The target is a mannose-6-phosphate isomerase-like protein (cupin superfamily) from Alphaproteobacteria.

Target sequence: MRLLLALAGGSLAHFELPAGAVSHAVTHRTVEELWYVVAGAARLWRRAGSEERIEPLAPGTAVTIPLGTAFQFRAEGDEPFAFVAVTMPPWPGADEAVAVEGPWTATVSAGR

Starting nanobody binder, numbered sequentially along the chain: QVQLVESGGGLVQAGGSLKVSCAASGRPVSLLAMAWFRQAPGKEREFVSGILLSGYPLYADSVKGRFTISRDNTKNTVSLQMDSLKPEDTAVYYCAASLFELSQNVEPENYRYWGQGTQVTVSS

A model of the two together, with the target as the first chain:
């Protein structure tokens, strides 16, 4: 994750996942997010309460990550997967992401 | 656990008006993406109108200018005012909800919670 900009109400970040890679499954302690996909394709798993879904993502797709949502994503195809995200409130640092059990085995090193 | 209950369906003559309402329980409607779908006999369930988490309304082209969706946070309801009704509006109307949004969500599979439906019949 690359933190790009911030204001008092939120942060803007760029996230990129290598082709074929799988993120950690996490939930956030304090932030909610809006995503806009800029490159590549992915599957996104989200769970909150009794609602759980896996959805395809492609450039131009936007999604919400409400506070307390468990989520994981995996890049599909031969290209890296990339999105820009707004975090609200601003991204607070490395302790924000809490590991959870997700549907896929992560292939990336520690971090987001 | 979100539960949805529709009310307000009935029989109306073409050109008439009807209001259907959806009462939600288990979560404030301000925290739900909500939509109305309809299903006529022999057809697939189709998007009619929705309201985003922000409160921004969406309409299928076939109902734009005739139907108005509204949200009442105090009563925890979403309602669909249907004016200038036509026989082709005859269907079972379903309320649907989700905790998540995907940009401009008009597919039934994007909604987790569903009511049992209310019949709207428009006679010519």
């Amino acid at each position: 994750m690359r933190l790009l900009l911030a204001l008092a109400g939120g942060s803007l970040a760029h996230f990129e996942l290598p082709a074929g890679a799988v993120s950690h499954a996490v939930t956030h302690r304090t932030v909610e997010e809006l995503w806009y996909v800029v490159a590549g394709a992915a599957r996104l798993w989200r769970r909150a309460g009794s609602e759980e879904r896996i959805e395809p993502l492609a450039p131009g797709t936007a999604v919400t990550i409400p506070l307390g949502t468990a989520f994981q994503f995996r890049a599909e195809g031969d290209e890296p997967f990339a999105f820009v995200a707004v975090t609200m409130p601003p991204w607070p640092g490395a302790d924000e992401a809490v590991a959870v059990e997700g549907p896929w085995t992560a292939t990336v090193s520690a971090g987001r | 656990q979100v539960q949805l209950v529709e009310s307000g369906g009935g029989l109306v003559q073409a050109g008439g008006s009807l209001k259907v309402s959806c009462a939600a329980s288990g979560r404030p409607v301000s925290l739900l993406a909500m939509a109305w779908f309809r299903q006529a006999p022999g057809k697939e369930r189709e998007f009619v109108s929705g309201i985003l988490l922000s409160g921004y309304p969406l309409y299928a082209d076939s109902v734009k200018g005739r139907f108005t969706i509204s949200r009442d946070n105090t009563k925890n309801t979403v309602s669909l005012q249907m004016d200038s009704l036509k026989p082709e509006d005859t269907a079972v109307y379903y309320c649907a909800a989700s905790l998540f949004e995907l940009s401009q969500n008009v597919e039934p599979e994007n909604y987790r919670y569903w009511g049992q439906g209310t019949q709207v019949t428009v006679s010519s």

All structures here are computer models, and every binding outcome is predicted from them rather than measured.

## Round 1: positions 98, 102 and 103

Is a binder carrying p.Ser98Glu, p.Leu102Glu and p.Ser103Asp predicted to hold the target more tightly than the starting design, our first reference? No, predicted binding is weaker.

These substitutions add three negative charges to the binder's CDR3 loop. Neither design settles into a reliable position on the target, so contacts cannot explain the loss.

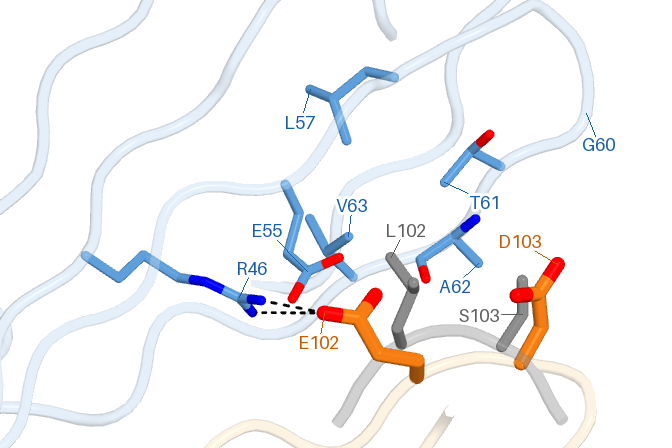
Substitutions p.Leu102Glu and p.Ser103Asp with target Arg46, Glu55 and Thr61 to Val63, showing old side chains in gray, new ones in orange and target residues in blue. Each close-up shows one of several predicted models, with close polar atoms joined by dashes; the text counts only contacts that most of the models share.

## Round 2: position 100

Should we expect p.Phe100Thr to keep, gain or lose binding? It is likely to lose binding.

A large aromatic ring in CDR3 gives way to a small, polar side chain. Less surface to bury could matter, but the placement of both binders is too uncertain to tell.

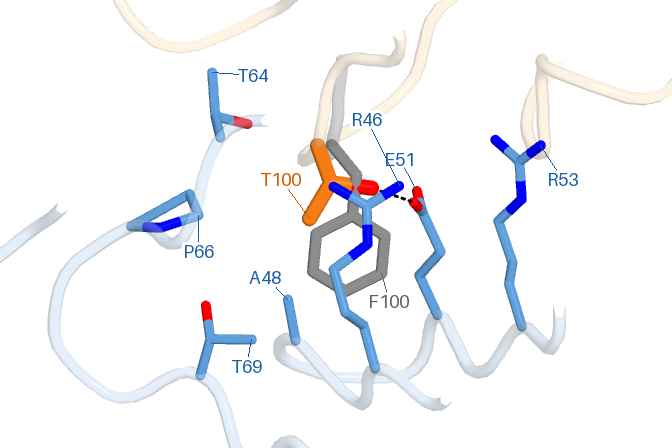
Substitution p.Phe100Thr with target residues including Arg46, Ala48, Glu51 and Arg53.

## Round 3: position 110

In the model, does p.Asn110Asp tighten or loosen the complex? It loosens the modelled complex.

This CDR3 side chain keeps its shape but acquires a negative charge. With no dependable binding geometry before or after, the cause stays open.

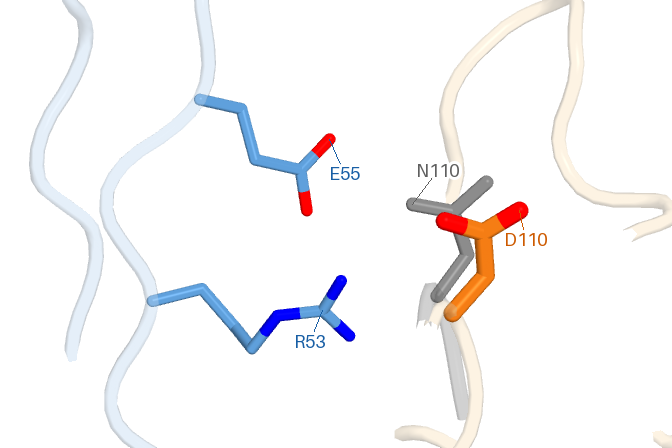
Substitution p.Asn110Asp with target Arg53 and Glu55.

## Round 4: position 100

Would swapping the reference for the p.Phe100Asp variant improve our binder? No, it is a predicted setback.

Again there are no trustworthy contacts to compare. Both threonine and aspartate fare worse than phenylalanine, which suggests that this position prefers a large, nonpolar group.

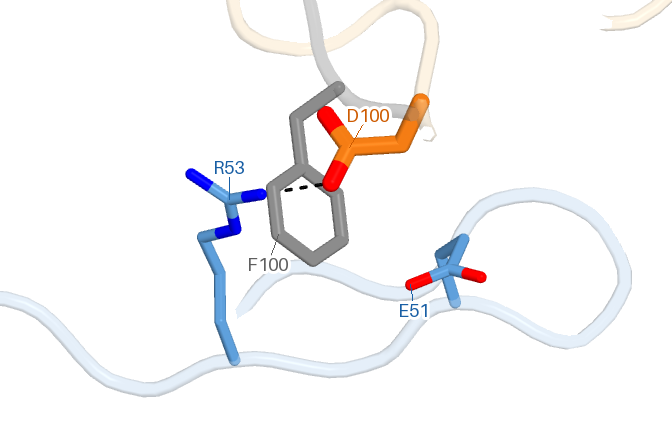
Substitution p.Phe100Asp with target Glu51 and Arg53, the old binder laid onto the new pose.

## Round 5: position 99

What impact does p.Leu99His have on binding? Most likely a positive one.

With histidine at this CDR3 position, the model places the binder confidently. His99 rests against target Ala48 and Glu51, and hydrogen bonds to Glu51 through both its backbone and its side chain. Leucine's side chain cannot form such a bond, so a polar partner for the target's acidic group plausibly helps fix the loop. This variant becomes the reference.

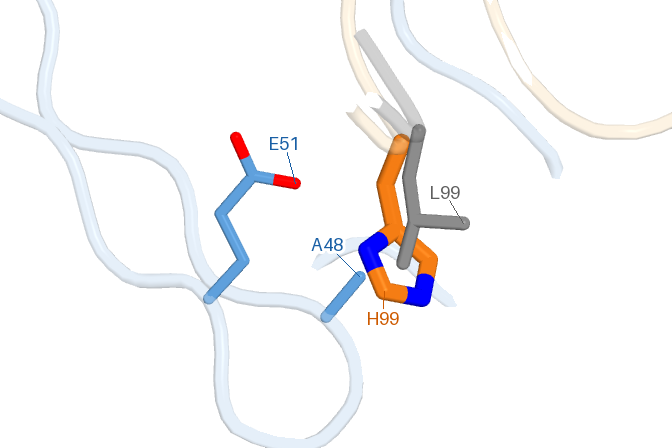
Substitution p.Leu99His with target Ala48 and Glu51.

## Round 6: positions 100, 109 and 112

Does the variant with p.Phe100Gly, p.Glu109Trp and p.Arg112Tyr bind more tightly than the reference in the model? No, predicted binding is far weaker.

In the reference, binder Phe100 lies against target Arg46, Arg47, Ala48, Glu51, Arg53 and Thr69. Also in CDR3, the backbone of Glu109 bonds to target Arg53, and Arg112 leans on target Glu51. The variant has no reliable placement. Removing the ring is a plausible cause, since glycine cannot cover that patch, but the three substitutions are not separated here.

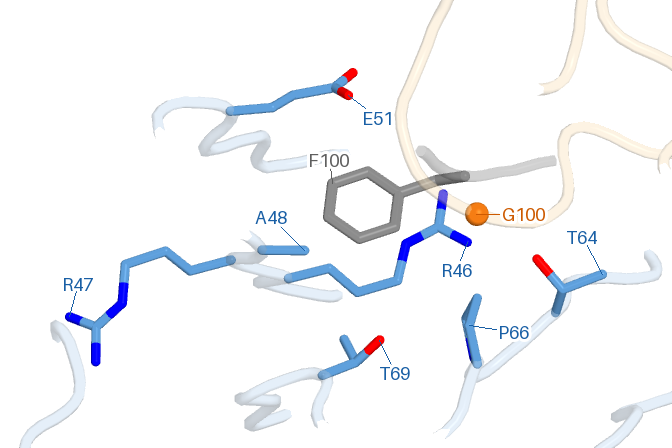
Substitution p.Phe100Gly with target residues including Arg46, Ala48, Glu51 and Thr69, the variant laid onto the earlier design's pose.

## Round 7: position 110

Is p.Asn110Leu expected to keep, gain or lose binding? It is likely to keep about the same binding.

Asparagine and leucine alike only graze target Glu51, Arg53 and Glu55, so a greasier side chain seems to find little to grip. Elsewhere, binder Leu102 loses its contact with target Val63, with no clear overall cost. The reference keeps Asn110.

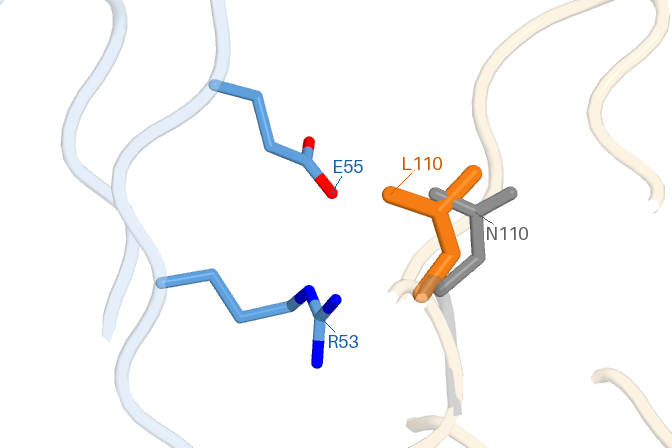
Substitution p.Asn110Leu with target Arg53 and Glu55.

## Round 8: position 112

Does p.Arg112Tyr, taken alone, tighten or loosen the computed complex? It tightens the computed complex.

Binder Arg112 only rests against target Glu51. Tyrosine keeps that contact, extends it to Ser50 in a target loop, and hydrogen bonds to the Ser50 backbone. A rigid ring tipped with a hydroxyl appears to suit this spot better than a flexible positive chain, despite the nearby acid. The result also suggests that the loss in round 6 comes from the other substitutions or their combination. Tyr112 joins the reference.

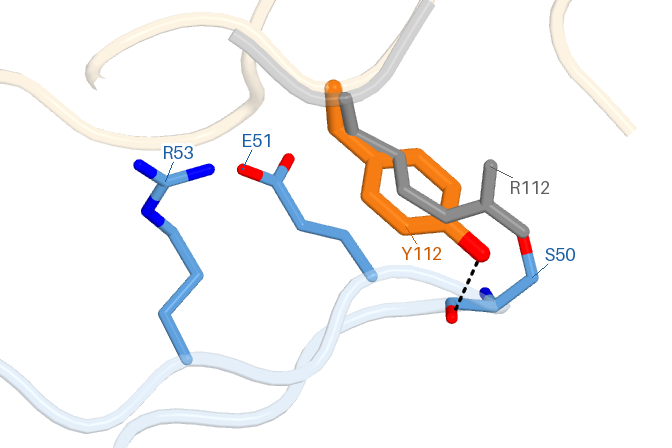
Substitution p.Arg112Tyr with target Ser50, Glu51 and Arg53.

## Round 9: position 101

Would adopting p.Glu101Ala give us a better binder? No, the prediction is a large setback.

The backbone of this CDR3 residue hydrogen bonds to target Arg46 and Thr64, including a backbone-to-backbone bond with Thr64. Alanine preserves these bonds but loses glutamate's packing against Thr64. The longer side chain therefore seems to matter, although that lost contact may not explain so large a drop.

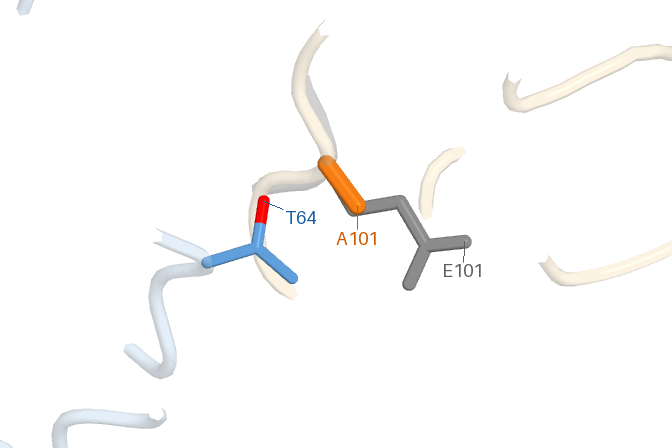
Substitution p.Glu101Ala with target Thr64.

## Round 10: position 112

How would you describe the effect of p.Tyr112Lys on binding? Negative, most likely.

Like the original arginine, lysine lies against target Glu51 but gives up both the packing and the hydrogen bond at target Ser50. Binder Ser98 gains a hydrogen bond to target Arg53, which evidently does not compensate. Both positive side chains trail tyrosine, suggesting that engaging Ser50 matters more here than offering Glu51 an opposite charge.

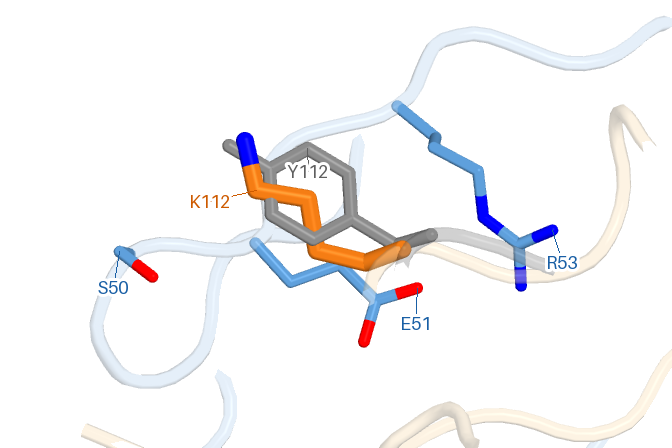
Substitution p.Tyr112Lys with target Ser50, Glu51 and Arg53.

## Round 11: positions 102, 109 and 110

With p.Leu102Tyr, p.Glu109Ser and p.Asn110Asp together, is the binder predicted to bind more tightly than the reference? Yes, predicted binding is tighter.

Binder Leu102 contacts target Glu55 and Thr61. Tyrosine adds contacts with Pro56 and Val63 and a hydrogen bond to the Pro56 backbone. Ser109 retains the backbone bond to target Arg53, which needs no particular side chain. Position 110 goes from brushing target Arg53 and Glu55 to placing a negative charge near Glu55, a possible repulsion.

Tyr102 offers the most visible explanation, but no variant isolates it. Asp110, unfavorable alone in round 3, may simply be tolerated in this setting. All three enter the reference.

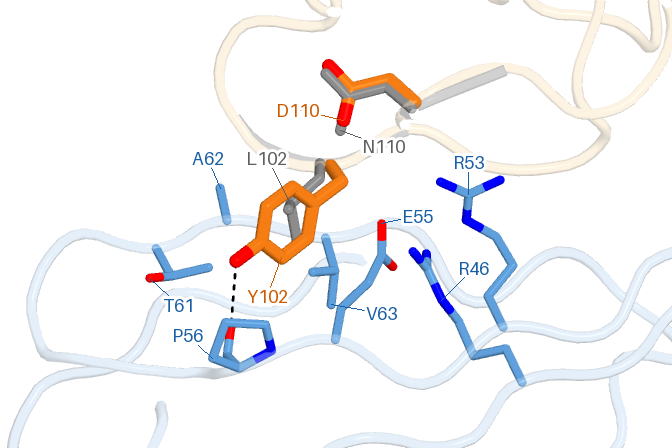
Substitutions p.Leu102Tyr and p.Asn110Asp with target residues including Arg53, Glu55, Pro56, Thr61 and Val63.

## Round 12: position 99

Would you expect p.His99Asn to keep, gain or lose binding? It is likely to keep it, with little change.

Asparagine preserves the contact with target Ala48 and both kinds of hydrogen bond to target Glu51, losing only the packing on Glu51. Set beside the poorer showing of leucine, this suggests that hydrogen bonding counts for more here than the histidine ring. His99 stays in the reference.

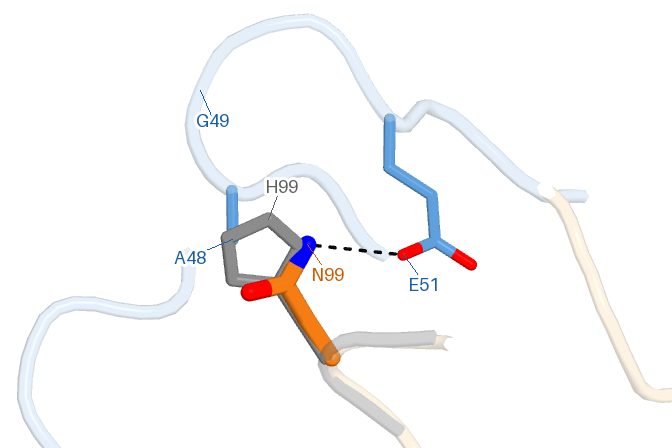
Substitution p.His99Asn with target Ala48, Gly49 and Glu51.

## Round 13: positions 99, 102 and 103

Do p.His99Leu, p.Tyr102Leu and p.Ser103Ala tighten or loosen the modelled complex? They loosen it greatly in the model.

All three remove polar side-chain groups. In the reference, His99 bonds to target Glu51 and Tyr102 to the backbone of target Pro56. Binder Ser103 bonds to the backbone of target Ala62 through both its hydroxyl and its own backbone. The variant no longer docks in a well-defined way. That echoes the earlier Leu99 designs, though the blame cannot be assigned to one substitution.

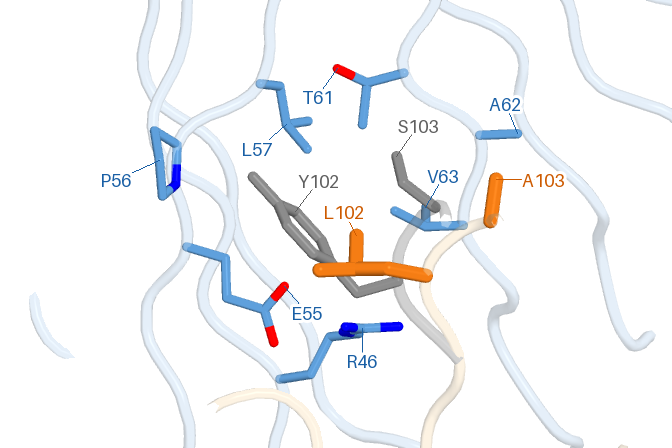
Substitutions p.Tyr102Leu and p.Ser103Ala with target residues including Glu55, Pro56, Ala62 and Val63.

## Round 14: positions 98, 100 and 109

Would trading the reference for a variant with p.Ser98Arg, p.Phe100Leu and p.Ser109Tyr be an improvement? No, it is a large predicted setback.

In the reference, binder Ser98 hydrogen bonds to target Glu51, Phe100 covers its broad patch, now including target Pro66, and the Ser109 backbone bonds to target Arg53. The variant's placement is uncertain. Leucine may be a poor stand-in for a flat ring, and arginine or tyrosine may crowd sites where serine fits, but these possibilities remain entangled.

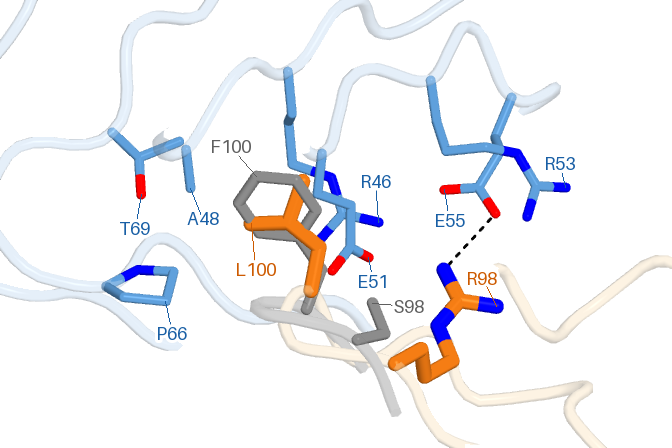
Substitutions p.Phe100Leu and p.Ser98Arg with target residues including Arg46, Ala48, Glu51 and Arg53.

## Round 15: position 57

What does p.Pro57Thr do to binding? Most likely, its effect is negligible.

This binder residue sits in CDR2, and neither proline nor threonine makes a lasting contact with the target. Releasing proline's constraint on the backbone appears to matter little here. The reference keeps Pro57.

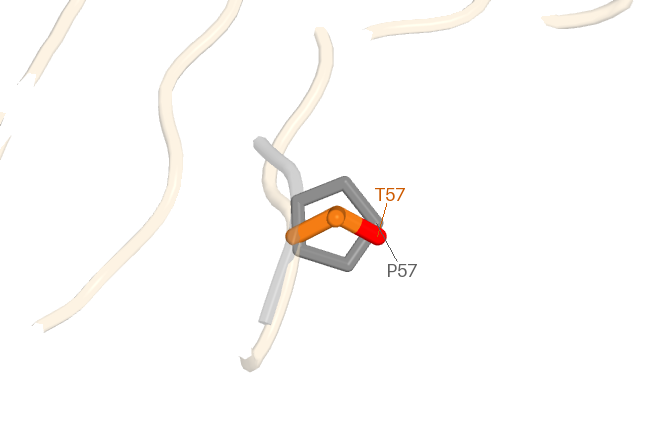
Substitution p.Pro57Thr, with no target residue close enough to be drawn.

## Round 16: position 54

Is the p.Ser54Gly variant computed to bind more tightly than the reference? Yes, its computed binding is tighter.

Neither serine nor glycine at this CDR2 position touches the target consistently. The new contact appears in CDR3, where the backbone of binder Asp110 gains a hydrogen bond to target Arg53. Glycine's flexibility may let the loops settle differently, but the contacts do not establish that link. Gly54 is carried into the reference.

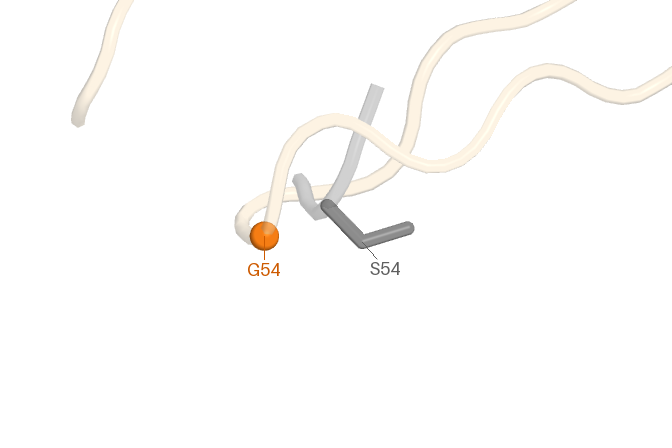
Substitution p.Ser54Gly, with no target residue near enough to appear.

## Round 17: position 101

In this reference, is p.Glu101Ala expected to keep, gain or lose binding? It is likely to lose binding, though less sharply than in round 9.

Once more, the backbone bonds to target Arg46 and Thr64 survive while the side-chain packing on Thr64 disappears. Binder Leu53, in CDR2, also loses its contact with Thr64. Losses in two backgrounds support a role for side-chain contact at this spot, though they do not show that glutamate's charge is needed. Glu101 stays.

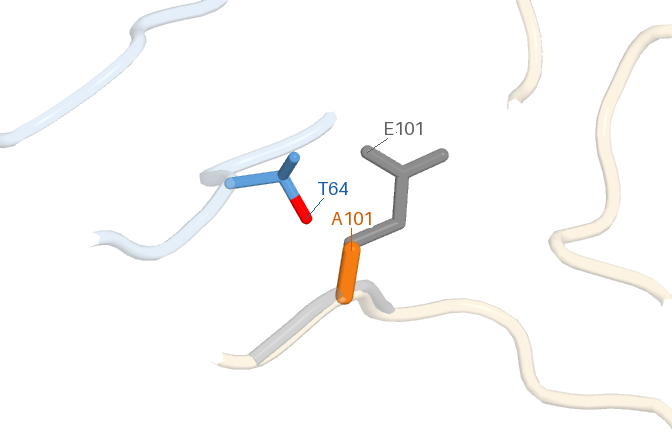
Substitution p.Glu101Ala with target Thr64.

## What the predictions favor

The best design is the reference from round 16, carrying p.Ser54Gly, p.Leu99His, p.Leu102Tyr, p.Glu109Ser, p.Asn110Asp and p.Arg112Tyr. It is predicted to bind far better than the starting design, with a confidently modelled interface.

Its sequence: QVQLVESGGGLVQAGGSLKVSCAASGRPVSLLAMAWFRQAPGKEREFVSGILLGGYPLYADSVKGRFTISRDNTKNTVSLQMDSLKPEDTAVYYCAASHFEYSQNVEPSDYYYWGQGTQVTVSS

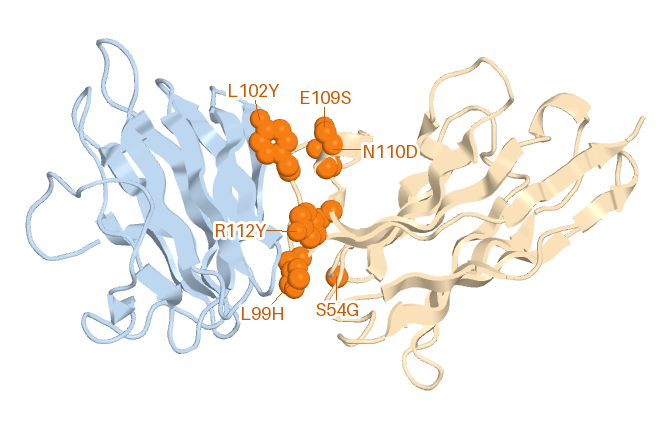
The whole final complex, with the target in pale blue, the binder in pale orange and side chains that differ from the start as orange spheres.

The predictions favor a binder whose CDR3 lies against the target's strands, with positions 98 to 103 carrying much of the interface. Position 99 does best with a hydrogen-bonding side chain, histidine or asparagine, for target Glu51, which binder Ser98 also engages. Position 100 favors phenylalanine, spread across the patch around target Arg46, Ala48 and Arg53. Position 101 favors glutamate, long enough to pack on target Thr64 alongside binder Leu53. Tyr102 and Ser103 offer hydroxyls to the target backbone at Pro56 and Ala62, although neither is tested alone.

Farther along, binder positions 109 and 110 hold target Arg53 through their backbones, with no clear side-chain preference established. Position 112 favors tyrosine, reaching target Ser50, to which binder Gln1 and Tyr113 also hydrogen bond. In CDR2, glycine is preferred at position 54 despite making no steady contact.

The models argue against leucine at 99, smaller replacements for Phe100, alanine at 101, and arginine or lysine at 112. Overall, they favor close packing combined with well-placed hydrogen bonds, often to the target's backbone, over simply adding charge.